A tryptophan sits in a loop near the end of the target chain, the only one at this site. It is large, flat and aromatic, with a phenylalanine close by in sequence. Next to these loops run helices lined mostly with leucine, isoleucine and valine, with a few polar groups among them. The target was importin alpha from flowering plants, possibly a single domain of it; the protein family helps carry cargo into the nucleus.

Target sequence: MVVSNIDAILFIQVRLALPALQLLIHSSDEEVLADACWALSYLTDGNNDKIQAVIEAGVCPRLVELLLHQSSTVLVPALRTIGNIVTGDDAQTQVPSSMSWTFS

The binder was an 88-residue miniprotein, and its first two helices made most of the contacts.

Starting binder sequence: EEEEIEELLLRILEAAKEVMKRAKDEEELAALIDLILALIRRMDPGPEIPFPRPEKASEVTEEDKEEYMELLEEAEERIRRRARRRRQ

Modelled complex:
């Protein structure tokens, strides 16, 4: 089952898992949604290269939809994931190339 | 594309305002506050504006929520202002 692979991903940052996570965030199973969102939150924690990969995977519109979810089980990891993505590497004055989340 | 990202940011801001109206859980409020602060910092990467960030989400008052709402509205205006400049 793909679910067992997602549990392993929660503790490992693996860029190749993004296609699976993109599928799983459309699941109707609340536990699958929550696990996928937690995996994305760990994947986006602190690394701009991984954050950019998540943005390019196209998961952000669905994550925003999940913010309107009634359950804390899904809402909390979705909020954390989106917060990580918005944070990015903006503590530096480096000129980003064509990164989509910078204003400059 | 720049326009798609700006639209996504506006959707995130709108969703954050909705979550703030209904969030009661400590973890929900903490994650929401972190998102709000991240949005504000992203809109203005210059000098940081000192903001009271409570150590616990349970310390968030209704006045604090009104301040966060005003900041989210300022962030929306900044995005729209940049979109207008790009079209010109």
């Amino acid at each position: 089952m793909v679910v067992s692979n997602i549990d392993a991903i929660l503790f490992i940052q693996v860029r190749l898992a993004l296609p699976a996570l993109q599928l799983l965030i459309h699941s109707s199973d609340e536990e699958v949604l929550a696990d996928a969102c937690w995996a994305l939150s760990y994947l986006t924690d602190g690394n701009n290269d991984k954050i950019q990969a998540v943005i390019e995977a196209g998961v952000c519109p669905r994550l925003v939809e999940l913010l309107l979810h009634q359950s804390s089980t899904v809402l909390v990891p979705a909020l954390r994931t989106i917060g990580n993505i918005v944070t990015g590497d903006d503590a530096q004055t480096q000129v980003p190339s064509s990164m989509s989340w910078t204003f400059s | 594309e720049e326009e798609e990202i700006e639209e996504l940011l506006l959707r995130i801001l709108e969703a954050a305002k909705e979550v703030m109206k209904r969030a009661k859980d400590e973890e929900e409020l903490a994650a929401l506050i972190d998102l709000i602060l991240a949005l504000i910092r992203r809109m203005d990467p210059g000098p940081e504006i000192p903001f009271p960030r409570p150590e616990k989400a349970s310390e968030v008052t209704e006045e604090d929520k009104e301040e966060y709402m005003e900041l989210l509205e300022e962030a929306e205006e900044r995005i729209r202002r940049r979109a207008r400049r790009r079209r010109q």

All the structures and rankings here were computed; none was measured. Each mutant was compared with the incumbent, the best design so far, which at first was the starting binder.

## Mutant 1: Ile12→Leu and Val19→Pro

This mutant ranked far worse in the prediction, so the incumbent stayed. Both edits were in the binder's helix 1, where Ile12 had packed against the target's Ile82, and Val19 against Leu67 and Leu75. With the edits in place, the model found no pose it could trust. Proline disrupts the middle of a helix, so Val19→Pro is the likelier culprit, though the pair was never separated.

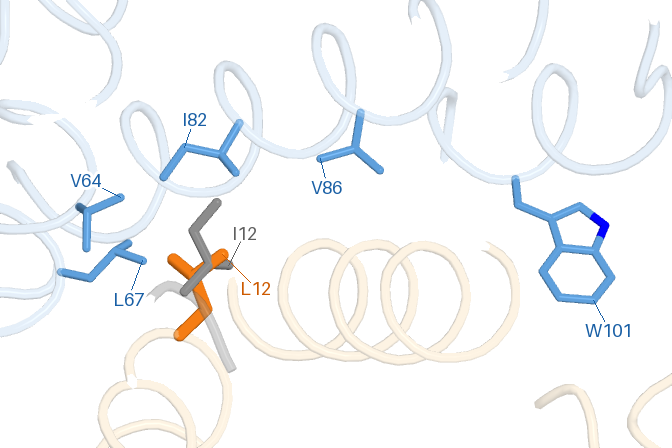
Close-up of Ile12→Leu, with the old side chain in gray, the new one in orange and target residues including Val64, Leu67, Ile82, Val86 and Trp101 in blue. In every panel, a dashed line is a polar contact in that particular model; the text counts only contacts that most of the models share.

## Mutant 2: Ala15→Trp and Arg42→Leu

Again the prediction came out far behind, and the incumbent was kept. Ala15, on helix 1, had rested its small side chain on the target's Leu67. Arg42, near the end of helix 2, had packed on Val86 and hydrogen-bonded to that residue's backbone. No reliable pose survived. Tryptophan may have been too bulky for the alanine's place, while leucine could not replace arginine's hydrogen bond; either loss might have been enough.

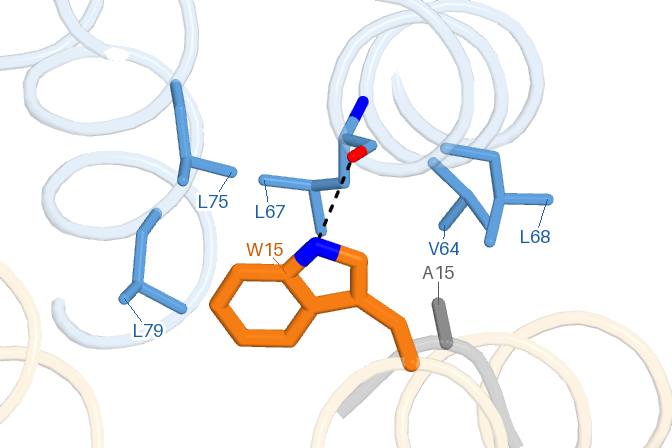
Close-up of Ala15→Trp, with the target's Val64, Leu67, Leu68, Leu75 and Leu79.

## Mutant 3: Met43→Phe and Ile79→Leu

This one ranked about level with the incumbent, which therefore stayed. Met43 on helix 2 and Ile79 on helix 3 had no steady contact with the target, and neither did their replacements. The pose did shift: the binder's Asp25 lost its hydrogen bond to Ser72, and Ala38 lost its packing on Thr87. Both edits swapped one greasy side chain for another away from the interface, which probably explains the small effect.

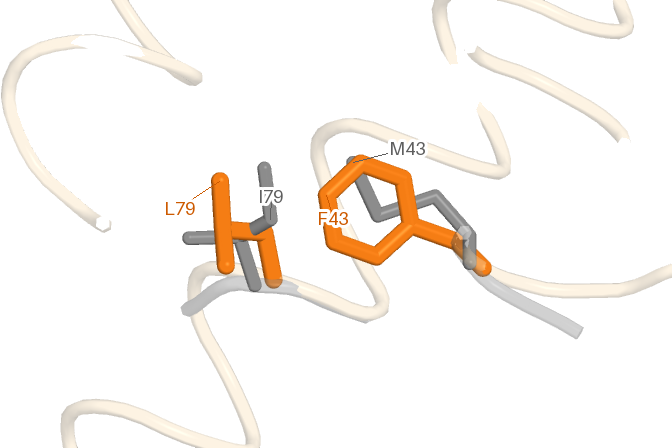
Close-up of Met43→Phe and Ile79→Leu, with the old binder laid onto the new pose and no target residue near enough to draw.

## Mutant 4: Leu32→Val and Arg42→Trp

The mutant was predicted to bind far worse, and the incumbent held its place. On helix 2, Val32 still packed on the target's Leu79, as Leu32 had. Trp42 kept its packing on Val86, added Met99 and Trp101, and hydrogen-bonded to the backbone of Met99. Yet the bond from Arg42 to the backbone of Val86 was gone, and the shifted pose also cost Asp25 its bond to Ser72. The new aromatic contacts evidently did not make up for the losses, but the contacts alone don't explain so large a drop.

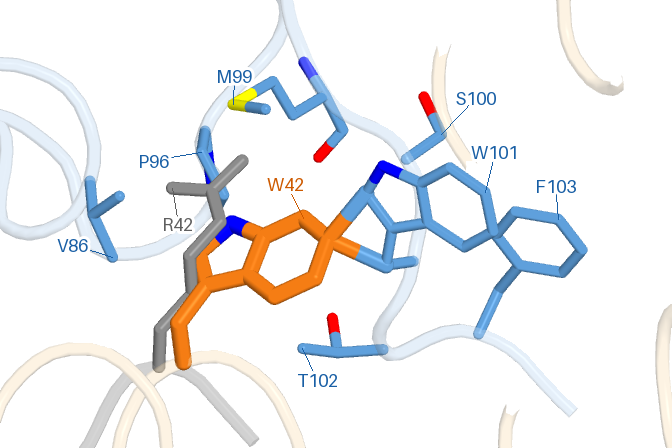
Close-up of Arg42→Trp, with target residues including Val86, Met99, Trp101 and Phe103.

## Mutant 5: Ile12→Ala and Ala38→Val

Behind the incumbent once more, this mutant was not carried forward. Ala12 on helix 1 hardly reached the target's Ile82, where Ile12 had packed. Val38 on helix 2 kept the contacts of Ala38 with Val86 and Thr87. As the pose moved, Arg42 lost its hydrogen bond to the backbone of Val86, while Leu9 and Arg11 picked up packing on Val86 and Val64. The smaller side chain at 12 probably left Ile82 poorly covered, though the edit at 38 may have contributed.

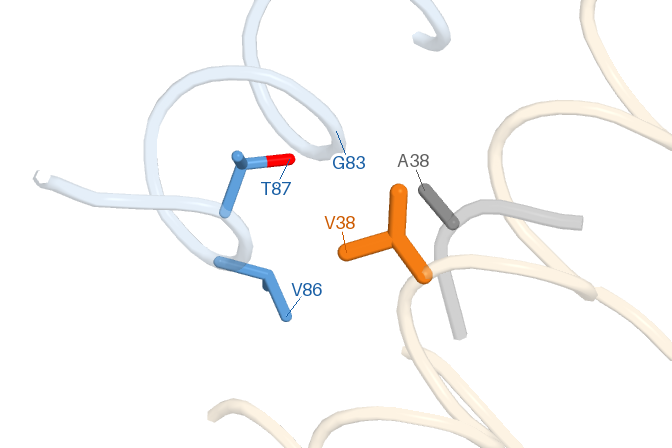
Close-up of Ala38→Val, with the target's Gly83, Val86 and Thr87.

## Mutant 6: Arg22→Lys and Glu28→Asn

In the prediction this mutant came out far behind, and the incumbent stayed. Arg22, on helix 1, had hydrogen-bonded to the backbone of the target's Leu67 and His69. Glu28, on helix 2, had bonded to Ser72 and packed on Ser72 and Leu75. The model gave no dependable pose for the pair. Lysine kept the positive charge at 22, whereas asparagine was shorter than glutamate and uncharged; that may have mattered, but the edits were not tested apart.

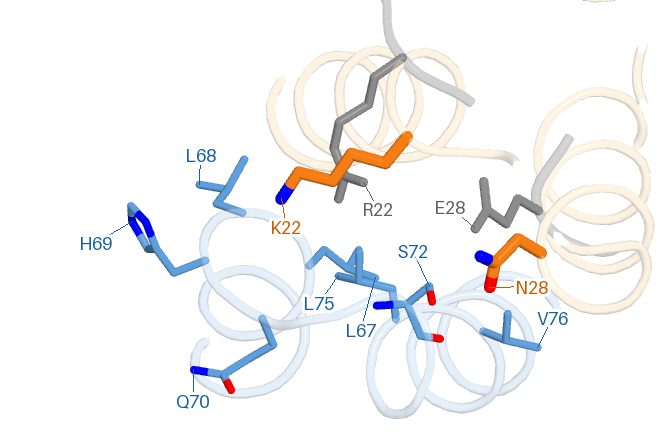
Close-up of Glu28→Asn and Arg22→Lys, with target residues including Leu67, His69, Ser72 and Leu75.

## Mutant 7: Arg42→Phe and Ala38→Ser

Worse than the incumbent was the predicted ranking here, and nothing was carried forward. Phe42 still packed on the target's Val86, but arginine's hydrogen bond to the backbone there was lost. Ser38 kept its contact with Val86 and gained a hydrogen bond to Thr87. The pose shifted as well, and Leu35 lost its packing on Gly83. Phenylalanine's side chain cannot hydrogen-bond as arginine's does, which may account for part of the decline.

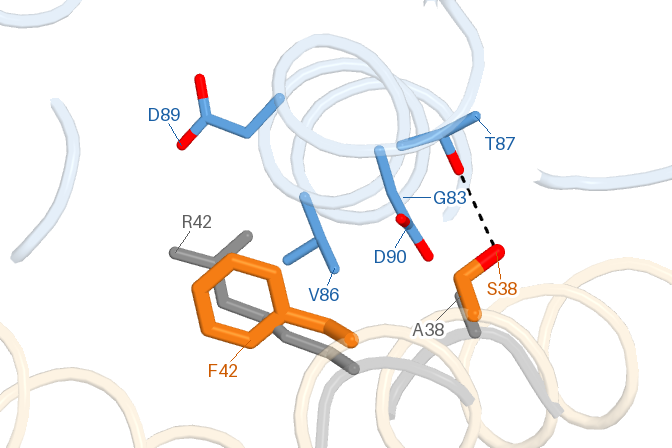
Close-up of Arg42→Phe and Ala38→Ser, with the old binder laid onto the new pose and target residues including Gly83, Val86 and Thr87.

## Mutant 8: Leu35→Ser and Ile79→Val

The prediction put this mutant far behind, and the incumbent survived. Leu35, on helix 2, had packed against the target's Ile82, Gly83 and Val86. Ile79 on helix 3 had touched nothing steadily. With both edits the model lost any convincing pose. Serine is small and polar where leucine had met a greasy surface, so the edit at 35 is the stronger suspect.

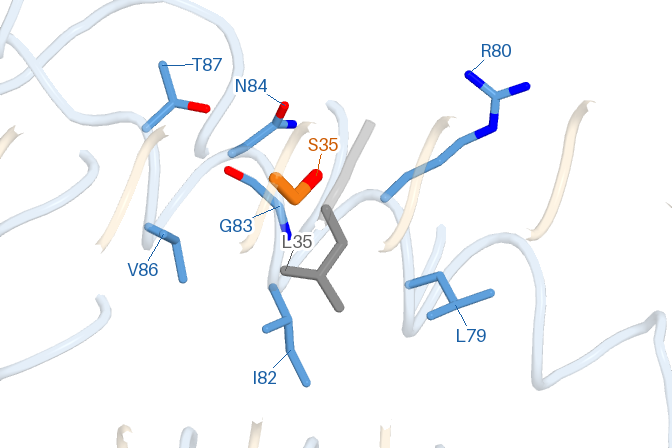
Close-up of Leu35→Ser, with the variant laid onto the earlier pose and target residues including Ile82, Gly83 and Val86.

## Mutant 9: Ile5→Glu and Glu27→Phe

This mutant ranked better than the incumbent and replaced it. Neither Ile5 nor Glu5, on helix 1, had a steady contact with the target. On helix 2, Glu27 had packed on Val76, while Phe27 packed on Phe103. The pose shifted with them: Glu26 now packed on Phe103 and hydrogen-bonded to the backbone of Ser104, and Ala30 packed on Trp101. An aromatic side chain suits an aromatic neighbor, which may have helped, but the gain belongs to the pair.

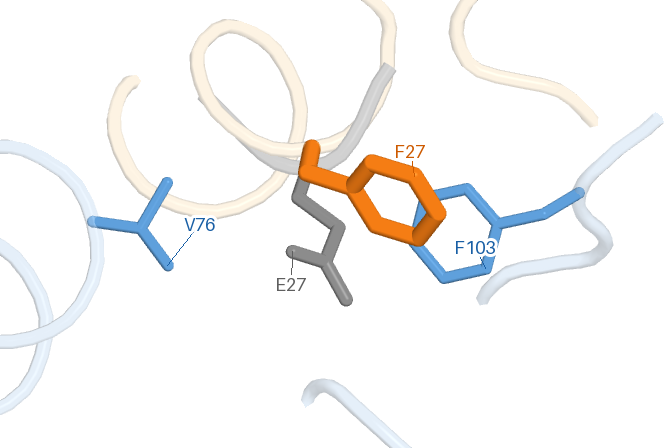
Close-up of Glu27→Phe, with the old binder laid onto the new pose and the target's Val76 and Phe103.

## Mutant 10: Ala15→Phe and Pro54→Val

Against the new incumbent, this mutant was predicted to bind far worse, and it was dropped. Ala15 had again been packing on the target's Leu67, and Pro54, in a loop, had only grazed Trp101. Neither contact could be traced afterward, because no trustworthy pose emerged. As with tryptophan earlier, a large aromatic at 15 may simply have been too big, though each time a second edit came with it.

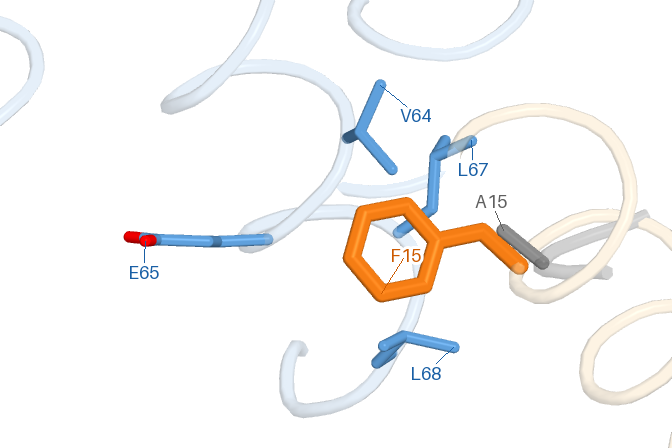
Close-up of Ala15→Phe, with the variant laid onto the earlier pose and the target's Val64, Glu65, Leu67 and Leu68.

## Mutant 11: Leu8→Phe and Glu26→Leu

The mutant ranked worse, leaving the incumbent in place. Phe8 on helix 1 kept the old packing on the target's Cys60 and also met Val64, Trp101 and Phe103. Leu26 on helix 2, however, had no steady contact, whereas Glu26 had packed on Phe103 and hydrogen-bonded to Ser104. In the shifted pose, Phe27 and Ala30 also lost their aromatic contacts. Leucine's side chain cannot hydrogen-bond, so the edit at 26 may have cost more than the one at 8 gained.

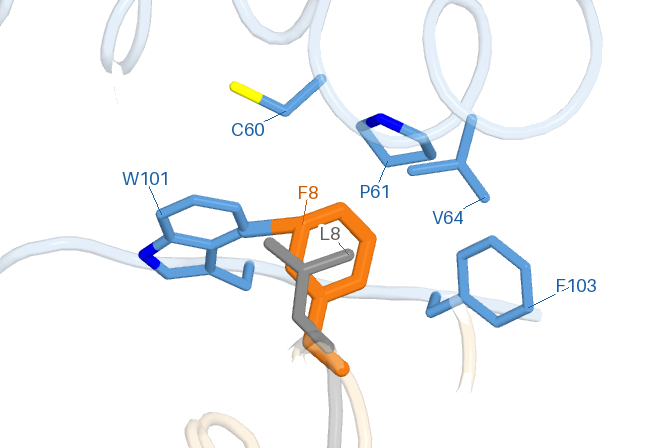
Close-up of Leu8→Phe, with the old binder laid onto the new pose and target residues including Cys60, Val64, Trp101 and Phe103.

## Mutant 12: Ala31→Met and Leu32→Asp

Far behind in the prediction, this mutant left the incumbent unchanged. Ala31 and Leu32 sat side by side on helix 2, and both had packed on the target's Leu79. After the edits the model offered no pose worth reading. A charged aspartate is a poor partner for leucine, which makes the edit at 32 a reasonable suspect, but the longer methionine at 31 cannot be cleared.

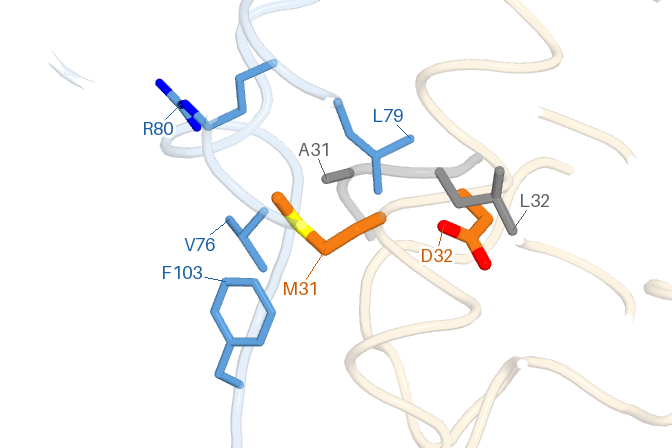
Close-up of Ala31→Met and Leu32→Asp, with the variant laid onto the earlier pose and target residues including Val76, Leu79 and Arg80.

## Mutant 13: Ala31→Ile and Glu55→His

This mutant was predicted to bind worse than the incumbent, which stayed. Ile31 packed on the target's Val76, Leu79 and Arg80, where Ala31 had touched only Leu79. Against that, the loop residue Glu55 had shared a backbone-to-backbone hydrogen bond with Thr102, and His55 had no steady contact. Asp25 and Glu26 also lost hydrogen bonds, to Ser72 and to the backbone of Ser104. More greasy contact at 31 evidently did not offset the polar losses.

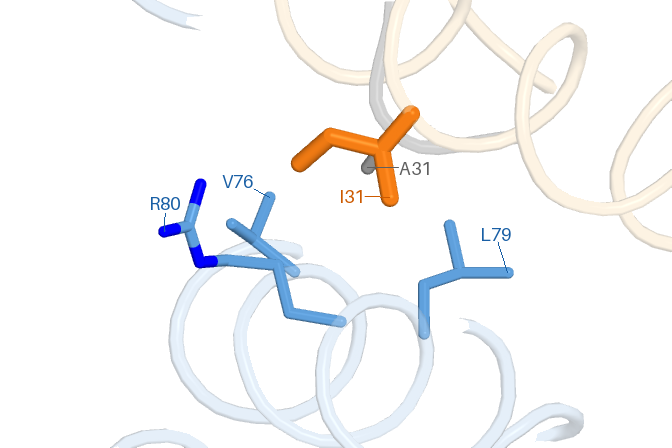
Close-up of Ala31→Ile, with the target's Val76, Leu79 and Arg80.

## Mutant 14: Ala31→Lys and Arg41→Asn

By a wide margin, this mutant ranked worse, and the incumbent remained. Ala31 had packed on the target's Leu79, and Arg41, also on helix 2, on Thr93. No firm pose came back from the model. Lysine put a long, charged side chain where a small greasy one had faced leucine, a likely problem, though the loss of Arg41 may have added to it.

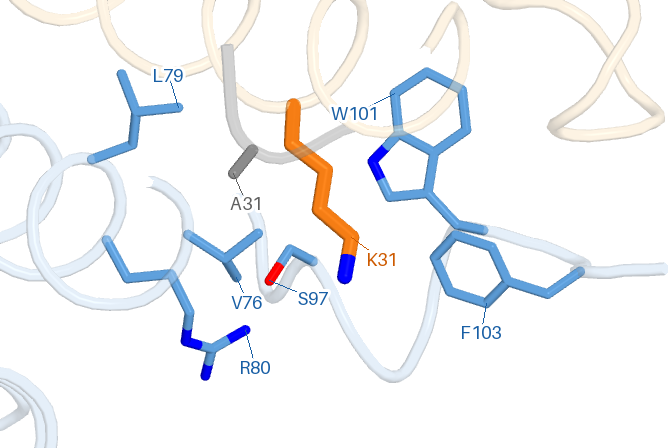
Close-up of Ala31→Lys, with the variant laid onto the earlier pose and target residues including Val76, Leu79, Arg80 and Trp101.

## Mutant 15: Glu26→Arg and Leu35→Asp

The result was far behind in the prediction, with no change of incumbent. Glu26 had packed on the target's Phe103 and hydrogen-bonded to Ser104, while Leu35 had packed on Ile82 and Gly83. The edited binder had no pose the model could support. Aspartate brought charge to a greasy contact, much as serine had brought polarity, and this probably hurt; reversing the charge at 26 may have hurt too.

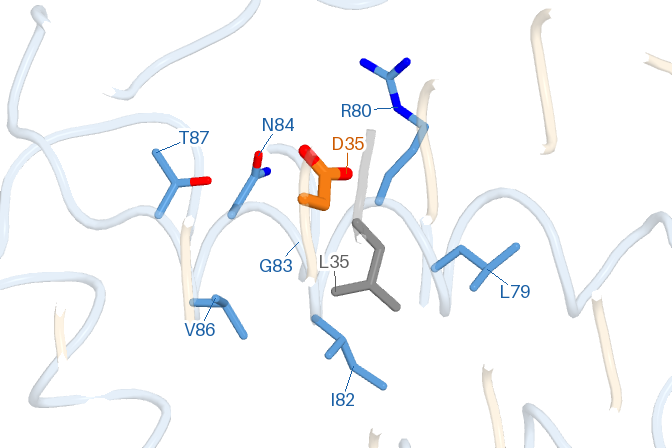
Close-up of Leu35→Asp, with the variant laid onto the earlier pose and target residues including Leu79, Ile82, Gly83 and Val86.

## Mutant 16: Glu26→Gln and Leu39→Ala

Here the mutant came out behind, and the incumbent was retained. Gln26 still packed on the target's Phe103 but lost the hydrogen bonds to Ser104. Farther along helix 2, Ala39 hardly met Val86, where Leu39 had packed well. Alanine is much smaller than leucine, so weaker greasy contact is a plausible cause, alongside the lost polar bonds.

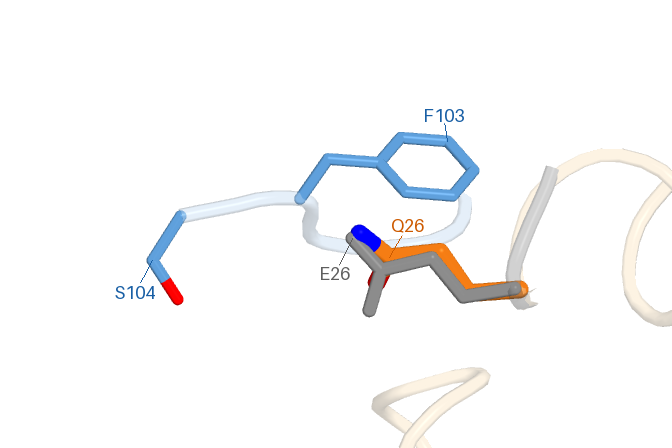
Close-up of Glu26→Gln, with the target's Phe103 and Ser104.

## Mutant 17: Glu28→Arg and Leu35→Asn

This mutant was predicted to bind far worse, so the incumbent went on. Glu28 had hydrogen-bonded to the target's Ser72 and packed on Ser72 and Leu75; Leu35 had covered Ile82 and Gly83. Once more there was no pose to rely on. Arginine reversed the charge at 28 and asparagine put a polar group at 35, and either could have done the damage.

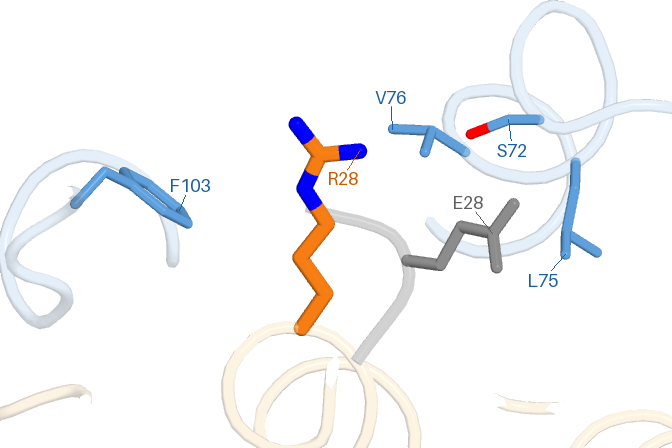
Close-up of Glu28→Arg, with the variant laid onto the earlier pose and the target's Ser72, Leu75, Val76 and Phe103.

## Mutant 18: Ala30→Met and Ile33→Leu

The mutant ranked better and became the incumbent. Oddly, Ala30 had packed on the target's Trp101 and Phe103, and Ile33 on Trp101, yet neither replacement on helix 2 held a steady contact. Glu26 and Phe27 let go of Phe103 too. Instead, the shifted pose brought in helix 1: Glu4 packed on Phe103, while Glu5 packed on Trp101 and hydrogen-bonded to its backbone. The contacts show that exchange, but not why the edits led to it.

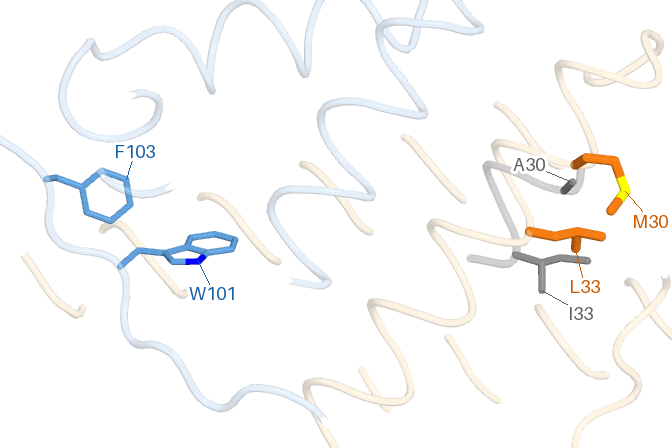
Close-up of Ala30→Met and Ile33→Leu, with the target's Trp101 and Phe103.

## What this target wants from a binder

The last mutant was the best design overall, and it ranked better than the starting binder in the prediction. It carried Ile5→Glu, Glu27→Phe, Ala30→Met and Ile33→Leu.

Final binder sequence: EEEEEEELLLRILEAAKEVMKRAKDEFELMALLDLILALIRRMDPGPEIPFPRPEKASEVTEEDKEEYMELLEEAEERIRRRARRRRQ

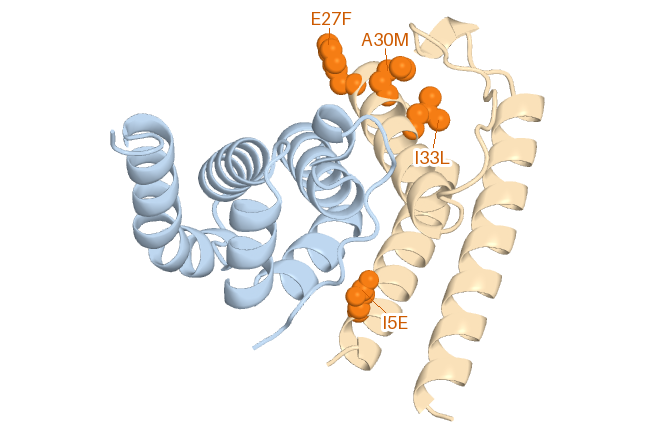
The whole final complex, with the target in pale blue, the binder in pale orange and the side chains that differ from the start as orange spheres.

The predictions favor a greasy core on the binder's first two helices. Leu35 should stay greasy: serine, aspartate and asparagine there all came with a lost pose, though always beside another edit. Ile12 and Leu39 seem to need their bulk against the target's Ile82 and Val86, since alanine left both contacts thin. Positions 15 and 31 favor a small alanine facing Leu67 and Leu79; every larger replacement tried ranked worse, again in company.

Polar groups appear to matter at the edges. Glu28 is best kept opposite Ser72, and Arg42 by the backbone of Val86, where leucine, tryptophan and phenylalanine all fell short in paired edits. Trp101 and Phe103 can be met from either helix, and in the final model Glu4, Glu5 and Leu8 did much of that work. Phe27 no longer touched Phe103 there, so its early contact is no firm rule.

The things to avoid, on these predictions, are polar or charged side chains at 35, bulky ones at 15 and 31, and proline inside helix 1. Extra contacts alone were no guarantee of a better ranking. Nearly all of this rests on edits made in pairs, so single edits would be the natural next test, and only experiment can show whether the design binds.